Biochemist: The target is the sulfur carrier subunit of molybdopterin synthase from Pseudomonadota, and the binder is an antibody Fv.

Target: MLQVDLSFDLQHFSHGLESLQIEAATVRELLEKLDIRFPGLSAKIQKDMAVTINGVIYEDALLEPIEDGSEIYFIPKISGG

Starting Fv: VH: QVQLVESGGGLVKPGGSLRLSCAASGFTFGDAWVSWVRQAPGKGLEWVGRILKKSNGFTTDYAAPVKGRFTFSRDDSKNTLYLQMSSLKTEDTALYYCTTIEAGKLEDEPPKDYWGQGTLVTVSS VL: DIQMTQSPSSLSASVGDRVTITCRASQSISRALNWYQQKPGKAPKFLIYAASYLLGGVPSRFRGSGSGTDFTLTISSLQPEDFATYYCQQWFDYPDTFGQGTKVEIK

Structure prediction before any mutation:
């Protein structure tokens, strides 16, 4: 199970939920599962956010593997646009 | 058991003011985003606005017809929300509900909704 | 604001009938759409989350479907307790607008 933290920018889609536990082996699978539960969340993350896995930042992370028990959170991409 | 109870409704003249309350029990109110929804007699449901929780800075969002006239606030120590209405109009006549959705923290946990029974505001000359 | 248009505004049906109610959004809302049931004098009751997820305690004869702009609520075999008004609500972007409602009446 992964620990996934949703930043303020994402909480619109989660109805204010700040964290959840979910099982996924890749960032792509994680985003798909998040979007099933919270429609629109995957598109928002892919457009505006970088993925952090155990403190390491990935801006183009879709195929990145995720080890079980990892901590996942999202930060805004720098240089907006 | 989760319960939301609205109060403070009544008869008021156009241009008047009224303060509604929404008291919550049976869940951690400070963890909730809460919406106000109204329903004019014999009409459909209309979203009025929402107030977010402390970790979100208590941000508020209002529907256009009420923006500038309605103010949401909350007192988490009393587990209560407030809707301060001013410059009331006859079109504000409605049953006012507070409502919230609780999203599950586990992958397969279903969301839950909570609605109060509403408090009636009548704006009439 | 995202406008939600329900169709029909009302319908008459008999117990056992299949009933279909539609909701159309003025722009794509993904699956960010909920369905509510409301009986006279009662608060709305949450039926379906995110277009198709049936809430606990809601009978399996209720089914939601759709994505983007076009959504349906279907009752496969109408029961006496299903005579009510049904609302869709989008939450893709605030304000969280409702459809105008569909009243389901006994024929």
């Amino acid at each position: 199970m992964l620990q996934v933290d949703l930043s303020f920018d994402l909480q619109h889609f989660s109805h204010g939920l700040e964290s959840l536990q979910i099982e996924a082996a890749t960032v792509r699978e994680l985003l798909e599962k998040l979007d099933i539960r919270f429609p629109g969340l995957s598109a928002k993350i892919q457009k505006d956010m970088a993925v952090t896995i155990n403190g390491v930042i990935y801006e183009d992370a879709l195929l990145e593997p995720i080890e079980d028990g990892s901590e996942i959170y999202f930060i805004p991409k720098i240089s907006g646009g | 058991q989760v319960q939301l109870v609205e109060s403070g409704g009544g008869l008021v003249k156009p241009g008047g003011s009224l303060r509604l309350s929404c008291a919550a029990s049976g869940f951690t109110f400070g963890d909730a985003w809460v919406s106000w929804v109204r329903q004019a007699p014999g009409k459909g449901l209309e979203w009025v606005g929402r107030i977010l929780k402390k970790s979100n800075g208590f941000t508020t969002d209002y529907a256009a017809p009420v923006k500038g006239r309605f103010t949401f606030s909350r007192d988490d120590s009393k587990n209560t929300l407030y809707l301060q209405m001013s410059s009331l109009k006859t079109e504000d006549t409605a049953l006012y509900y507070c409502t919230t959705i609780e999203a599950g923290k586990l992958e397969d946990e279903p969301p839950k909704d909570y609605w109060g029974q509403g408090t009636l505001v009548t704006v009439s000359s | 604001d995202i406008q939600m248009t329900q169709s029909p505004s009302s319908l008459s049906a008999s117990v056992g009938d299949r009933v279909t109610i539609t909701c159309r959004a003025s722009q794509s809302i993904s699956r960010a759409l909920n369905w509510y049931q409301q009986k006279p004098g009662k608060a709305p009751k949450f039926l379906i989350y995110a277009a198709s997820y049936l809430l606990g305690g809601v009978p399996s004869r209720f089914r939601g479907s759709g994505s983007g702009t076009d959504f349906t609520l279907t009752i496969s075999s109408l029961q006496p307790e299903d005579f009510a008004t049904y609302y869709c609500q989008q939450w893709f972007d605030y304000p969280d607008t409702f459809g105008q409602g569909t009243k389901v009446e006994i024929k």

Where is the site?

Structural biologist: It spans a helical stretch around target F8 to F13, a loop and strand from H15 to E23, and a helix and loop from K33 to G40. All structures here are computed, and every effect on binding is a judgment from a modelled interface, not a measurement. HC and LC mark the binder's heavy and light chains, each numbered sequentially, and residues without either label are the target's. The parent is the best design so far.

Biochemist: HC L106, in CDR-H3, hydrogen-bonds to R37 through its backbone. Can I order HC L106W without losing binding?

Structural biologist: Yes, predicted binding holds steady, and the parent stays. The tryptophan keeps that bond and lies against M1 and Q21, but the extra surface seems to add little.

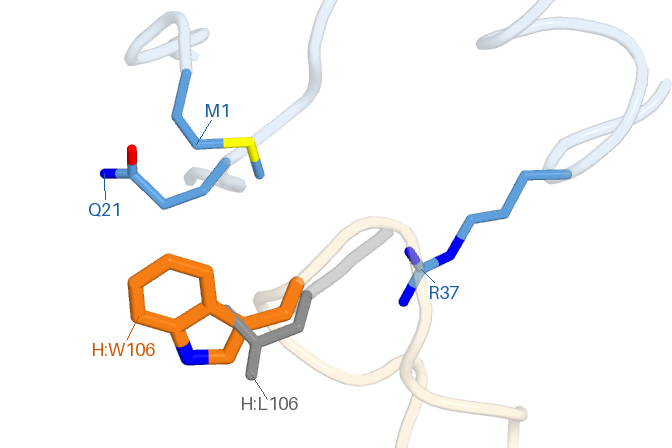
HC L106W beside M1, Q21 and R37, with the old side chain gray, the new one orange and target residues blue. Dashes in these pictures mark polar contacts in a single prediction; a bond that most other predictions lack is treated as absent in the text.

Biochemist: LC Y94, in CDR-L3, only grazes H12. Does LC Y94P improve on the parent?

Structural biologist: Yes, predicted binding improves, and this becomes the parent. The proline rests against H12. Its compact ring may fit better there, and may also stiffen the loop.

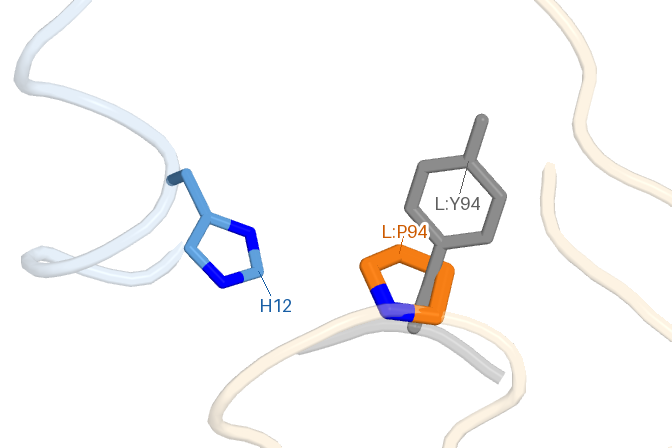
LC Y94P beside H12.

Biochemist: HC N56, in CDR-H2, touches F8 and hydrogen-bonds to Q11. Is HC N56W worth trying?

Structural biologist: Probably not; binding is predicted to fall sharply. No reliable pose emerges, so I can't describe new contacts. A bulky indole probably cannot reproduce the small amide's fit between F8 and Q11.

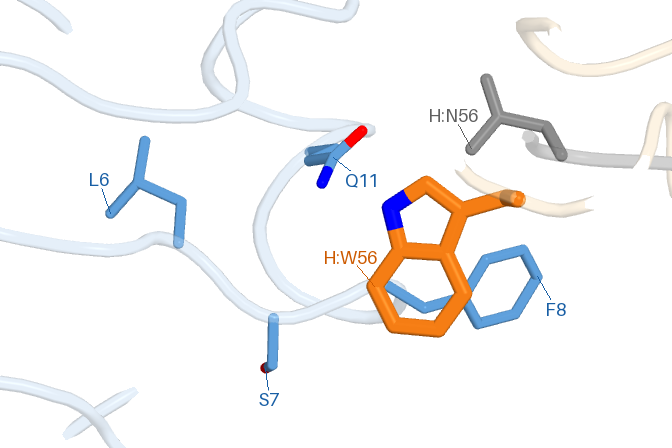
HC N56W with L6, S7, F8 and Q11.

Biochemist: Can I safely order HC L106N/E107Y with LC W91F/F92L? HC L106 now touches Q21 as well as R37. HC E107 pairs backbones with Q21, touches I22, bonds to the E23 backbone and forms a salt bridge with K33. LC W91 lies against F13, H15 and P39, and its backbone, like that of LC F92, bonds to H12.

Structural biologist: No, expect a large drop in binding. The tyrosine packs against I22, K33 and R37 but gives up the salt bridge and the E23 bond. The asparagine hardly makes contact, and LC F91 loses H12 and F13, although LC L92 reaches F13. Any of those losses could contribute.

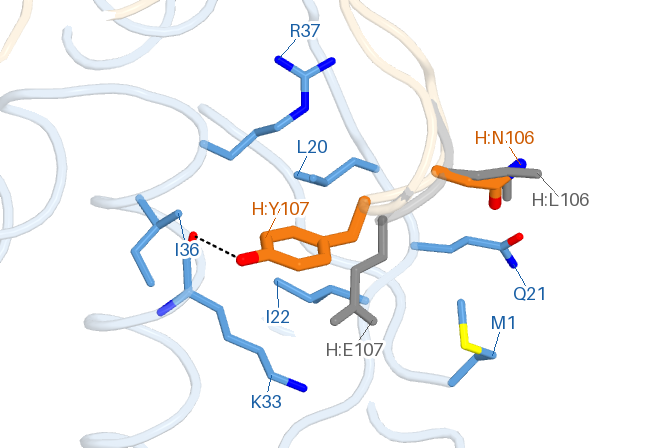
HC L106N/E107Y with M1, L20, Q21, I22, K33, I36 and R37.

Biochemist: How does HC E107I with LC S30G compare with the parent? The glutamate holds K33 and the Q21 to E23 stretch, while the CDR-L1 serine just brushes P39 and G40.

Structural biologist: Predicted binding is far weaker. The isoleucine keeps the Q21 pairing and packs on L20, I22 and R37, but loses the K33 and E23 links. Its backbone bonds to R37, while those of HC G104 and HC L106 let go, and the new glycine makes no lasting contact. I suspect greasy packing cannot replace the carboxylate, though the edits aren't separated.

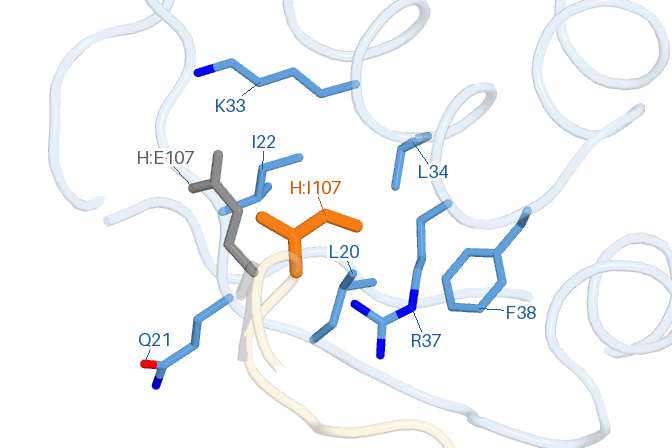
HC E107I with L20, Q21, I22, K33, L34, R37 and F38.

Biochemist: Is LC A50F/F92Q worthwhile? The CDR-L2 alanine sits against P39, and the phenylalanine's backbone bonds to H12.

Structural biologist: Probably not. Predicted binding falls steeply, with no dependable pose. There may be no room for a ring where the methyl meets P39, but the glutamine could also be responsible.

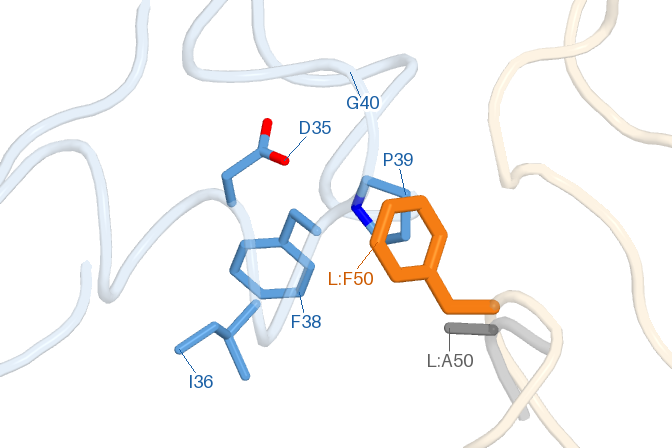
LC A50F overlaid on the parent's pose, with D35, I36, F38, P39 and G40.

Biochemist: Could I order HC N56I/G104Y/L106T with LC F92L and keep binding? HC N56 meets F8 and Q11, HC G104 and HC L106 offer their backbones to R37, the leucine also touches Q21, and LC F92 bonds to H12.

Structural biologist: No, binding likely drops a long way, and the complex can't be placed with confidence. Isoleucine lacks the amide for Q11, and replacing glycine may distort the loop at R37, but neither explanation is isolated.

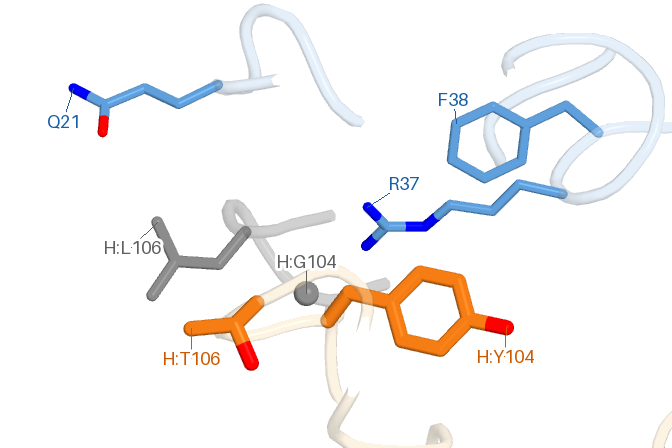
HC G104Y/L106T overlaid on the parent's pose, with Q21, R37 and F38.

Biochemist: Does HC A103Y/L106Y/E107R with LC A50W beat the parent? HC A103 touches L17 and F38, HC L106 meets Q21 and R37, HC E107 holds K33 and the Q21 stretch, and LC A50 touches P39.

Structural biologist: No, predicted binding is much poorer, and the pose is uncertain. Large rings replace both alanines and a positive charge is put near K33, so crowding and repulsion are both plausible.

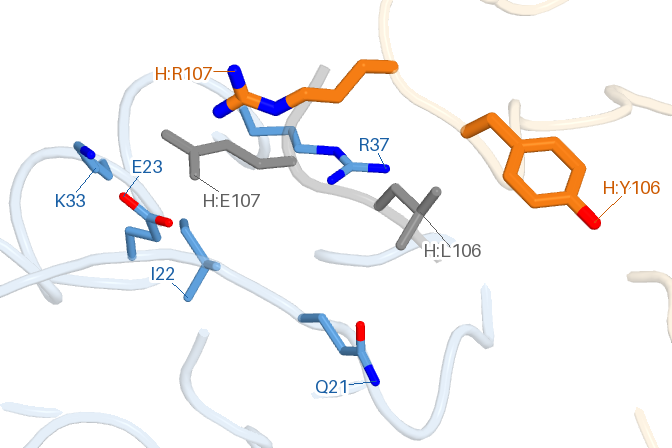
HC L106Y/E107R overlaid on the parent's pose, with Q21, I22, E23, K33 and R37.

Biochemist: What about LC R31P/Y49L? The CDR-L1 arginine forms a salt bridge and a hydrogen bond with D35 and touches I36 and P39. The framework tyrosine packs on H15 and hydrogen-bonds to it and to the R37 backbone.

Structural biologist: Probably not worth it; a large loss of binding is predicted. The proline keeps only P39, and the leucine has no lasting contact. Stripping the polar links from both positions is the likely cause.

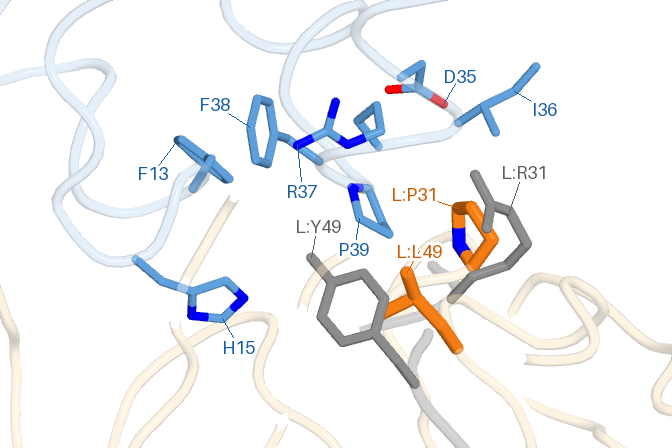
LC R31P/Y49L with F13, H15, D35, I36, R37, F38 and P39.

Biochemist: Can I order HC N56E, at the asparagine touching F8 and Q11, without risking binding?

Structural biologist: No, binding is expected to fall sharply, with no trustworthy pose. Glutamate is polar too, but longer, charged and unable to donate a hydrogen bond. Together with the tryptophan result, this suggests a need for a small, neutral amide.

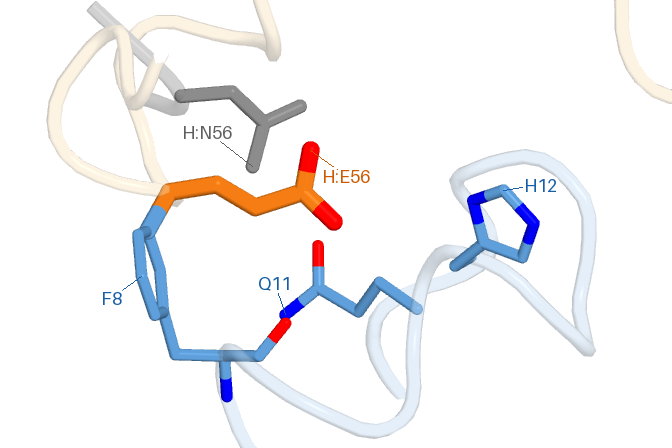
HC N56E with F8, Q11 and H12.

Biochemist: Is HC A103M with LC D93S better than the parent? The alanine touches L17 and F38, and the aspartate skims H12.

Structural biologist: Yes, predicted binding improves, and both edits enter the parent. The methionine keeps L17 and F38 and adds H15, while the serine still only skims H12. A flexible hydrophobic chain plausibly fills this patch better, though removing the aspartate's charge may also help.

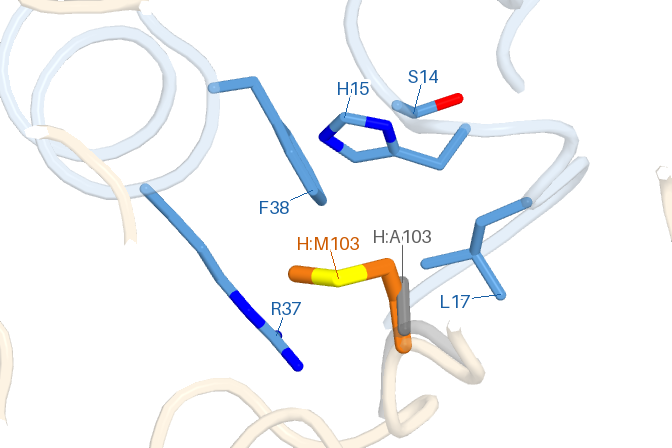
HC A103M with S14, H15, L17, R37 and F38.

Biochemist: Is HC L52F with LC Y49N worth making? The CDR-H2 leucine touches F8, and the tyrosine links H15 to the R37 backbone.

Structural biologist: Probably not; predicted binding is far lower. The phenylalanine still meets F8. The asparagine bonds to H15 but loses the packing there and the R37 link, and LC R31 slips off I36. Asparagine may be too short for the job, although the heavy-chain edit isn't cleared.

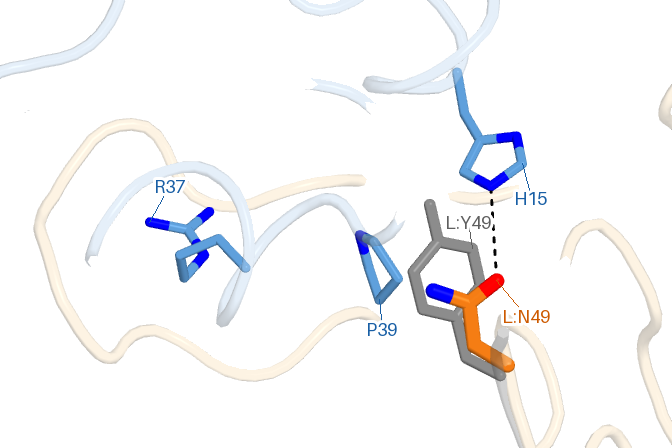
LC Y49N with H15, R37 and P39, the parent overlaid on the new pose.

Biochemist: Would binding survive if I ordered HC T59S/E107R? The threonine grazes F8, and the glutamate engages Q21, I22, E23 and K33.

Structural biologist: It likely drops. The serine leaves F8, and the arginine merely brushes Q21, I22 and R37, without the salt bridge or backbone pairing. A positive charge probably suits the neighbourhood of K33 and R37 poorly, though the serine may share the blame.

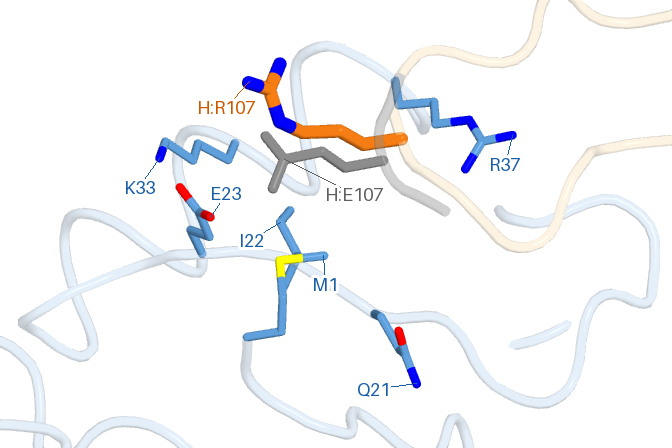
HC E107R with M1, Q21, I22, E23, K33 and R37.

Biochemist: Does HC L106R, at the leucine contacting Q21 and R37, improve on the parent?

Structural biologist: No, predicted binding is on a par, so the parent stays. The arginine makes only glancing contact, but HC M103 and the HC E107 backbone pick up R37, which may compensate.

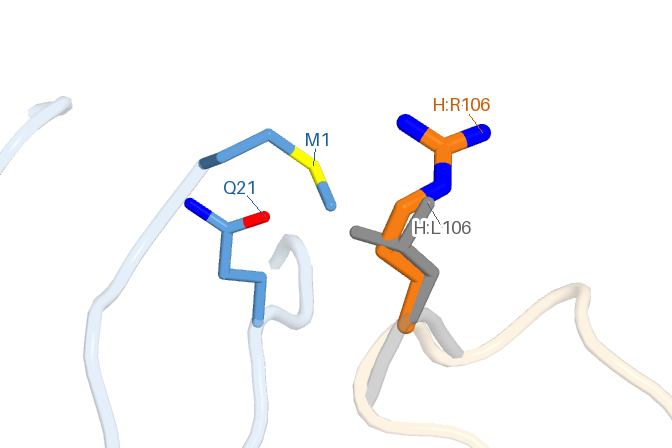
HC L106R with M1 and Q21.

Biochemist: I'm considering LC Y49F/P94G. The tyrosine packs on H15 and bonds to H15 and R37, and the proline rests on H12. Worth it?

Structural biologist: Probably not; binding is predicted to fall heavily. The phenylalanine keeps the H15 packing but, without a hydroxyl, makes neither hydrogen bond. The glycine loses H12 and may loosen the loop. Either edit could be costly.

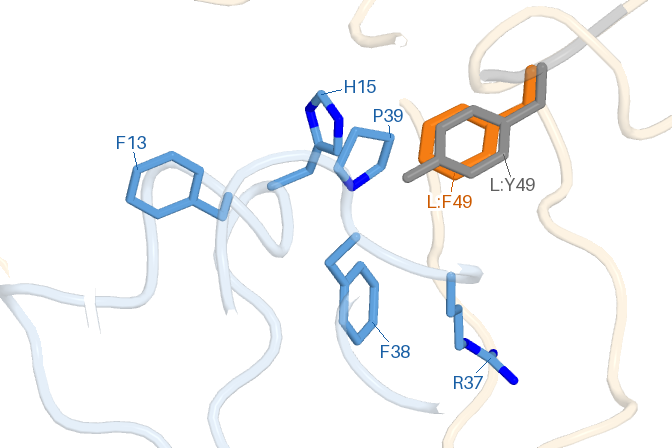
LC Y49F with F13, H15, R37, F38 and P39.

Biochemist: Can I order LC W91V and keep binding? The tryptophan covers F13, H15 and P39, with a backbone bond to H12.

Structural biologist: No, expect much weaker binding. Valine keeps only H15, and LC Y49 loses its hydrogen bond to that histidine. The broad indole seems to span the target's surface while supporting a neighbour's contact.

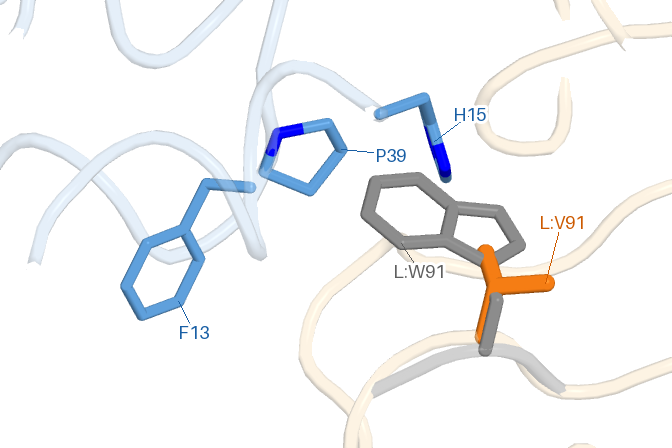
LC W91V with F13, H15 and P39.

Biochemist: How does HC I101L/E102I/K105E with LC F92W compare? HC I101 touches H15, HC E102 has no lasting contact, HC K105 pairs backbones with Q21, and the LC F92 backbone bonds to H12.

Structural biologist: Predicted binding improves, and this becomes the parent. The heavy-chain positions keep their contacts unchanged. LC W92 adds packing on F13 and G40, while LC W91 gives up F13 and LC P94 gives up H12. The new indole may help, as may the changed charges in CDR-H3, but the contacts don't settle it.

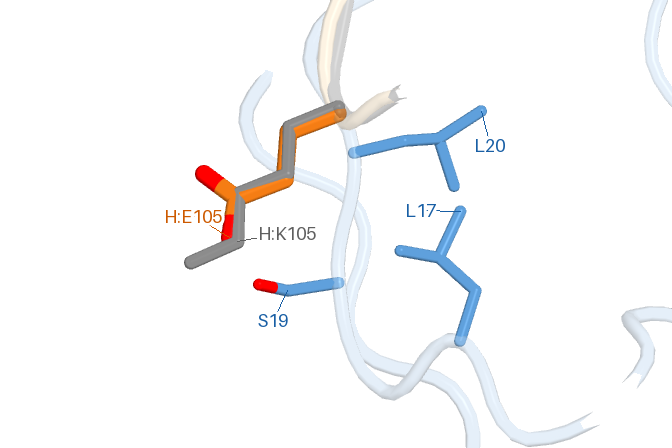
HC K105E with L17, S19 and L20.

Biochemist: Is HC L106R/P110E worth it? The leucine meets Q21 and R37, and the proline has no steady contact.

Structural biologist: Not for binding; no change is expected, and the parent stays. The arginine again only skims the target as HC M103 and HC E107 take up R37, and the new glutamate stays out of contact.

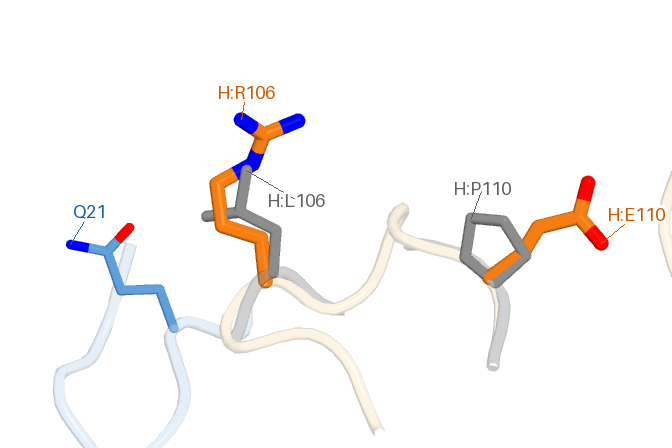
HC L106R/P110E with Q21.

Biochemist: Which design comes out best overall?

Structural biologist: The one carrying HC I101L/E102I/A103M/K105E and LC F92W/D93S/Y94P. Its modelled interface is confident, and its predicted binding is far better than the start's.

Final Fv: VH: QVQLVESGGGLVKPGGSLRLSCAASGFTFGDAWVSWVRQAPGKGLEWVGRILKKSNGFTTDYAAPVKGRFTFSRDDSKNTLYLQMSSLKTEDTALYYCTTLIMGELEDEPPKDYWGQGTLVTVSS VL: DIQMTQSPSSLSASVGDRVTITCRASQSISRALNWYQQKPGKAPKFLIYAASYLLGGVPSRFRGSGSGTDFTLTISSLQPEDFATYYCQQWWSPPDTFGQGTKVEIK

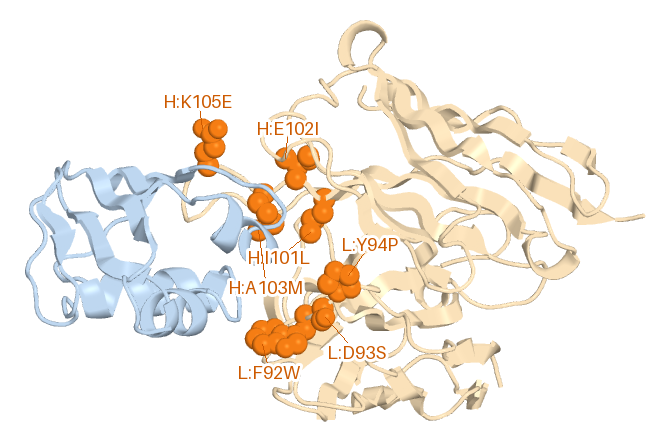
The final complex, with the target pale blue, the binder pale orange and side chains that differ from the start as orange spheres.

Biochemist: So what does this target want from a binder?

Structural biologist: The predictions favor hydrophobic cover around H15, edged by well-placed polar groups. The clearest evidence, from single edits, supports tryptophan at LC 91, the small amide at HC 56 for F8 and Q11, and proline over tyrosine at LC 94.

Combined edits suggest keeping glutamate at HC 107 for K33, tyrosine at LC 49 for H15 and R37, arginine at LC 31 near D35, and a small residue at LC 50 against P39. Methionine at HC 103 and tryptophan at LC 92 add packing in improved variants, though neither is tested alone. CDR-H3 also holds Q21 and R37 through its backbone, and HC 106 tolerates tryptophan or arginine without gain. HC W33, HC K53 and HC S55 contact the Q11 to E18 stretch but are never varied.

The predictions argue against bulk or negative charge at HC 56, shrinking LC 91, and trading salt bridges or hydrogen bonds for packing alone.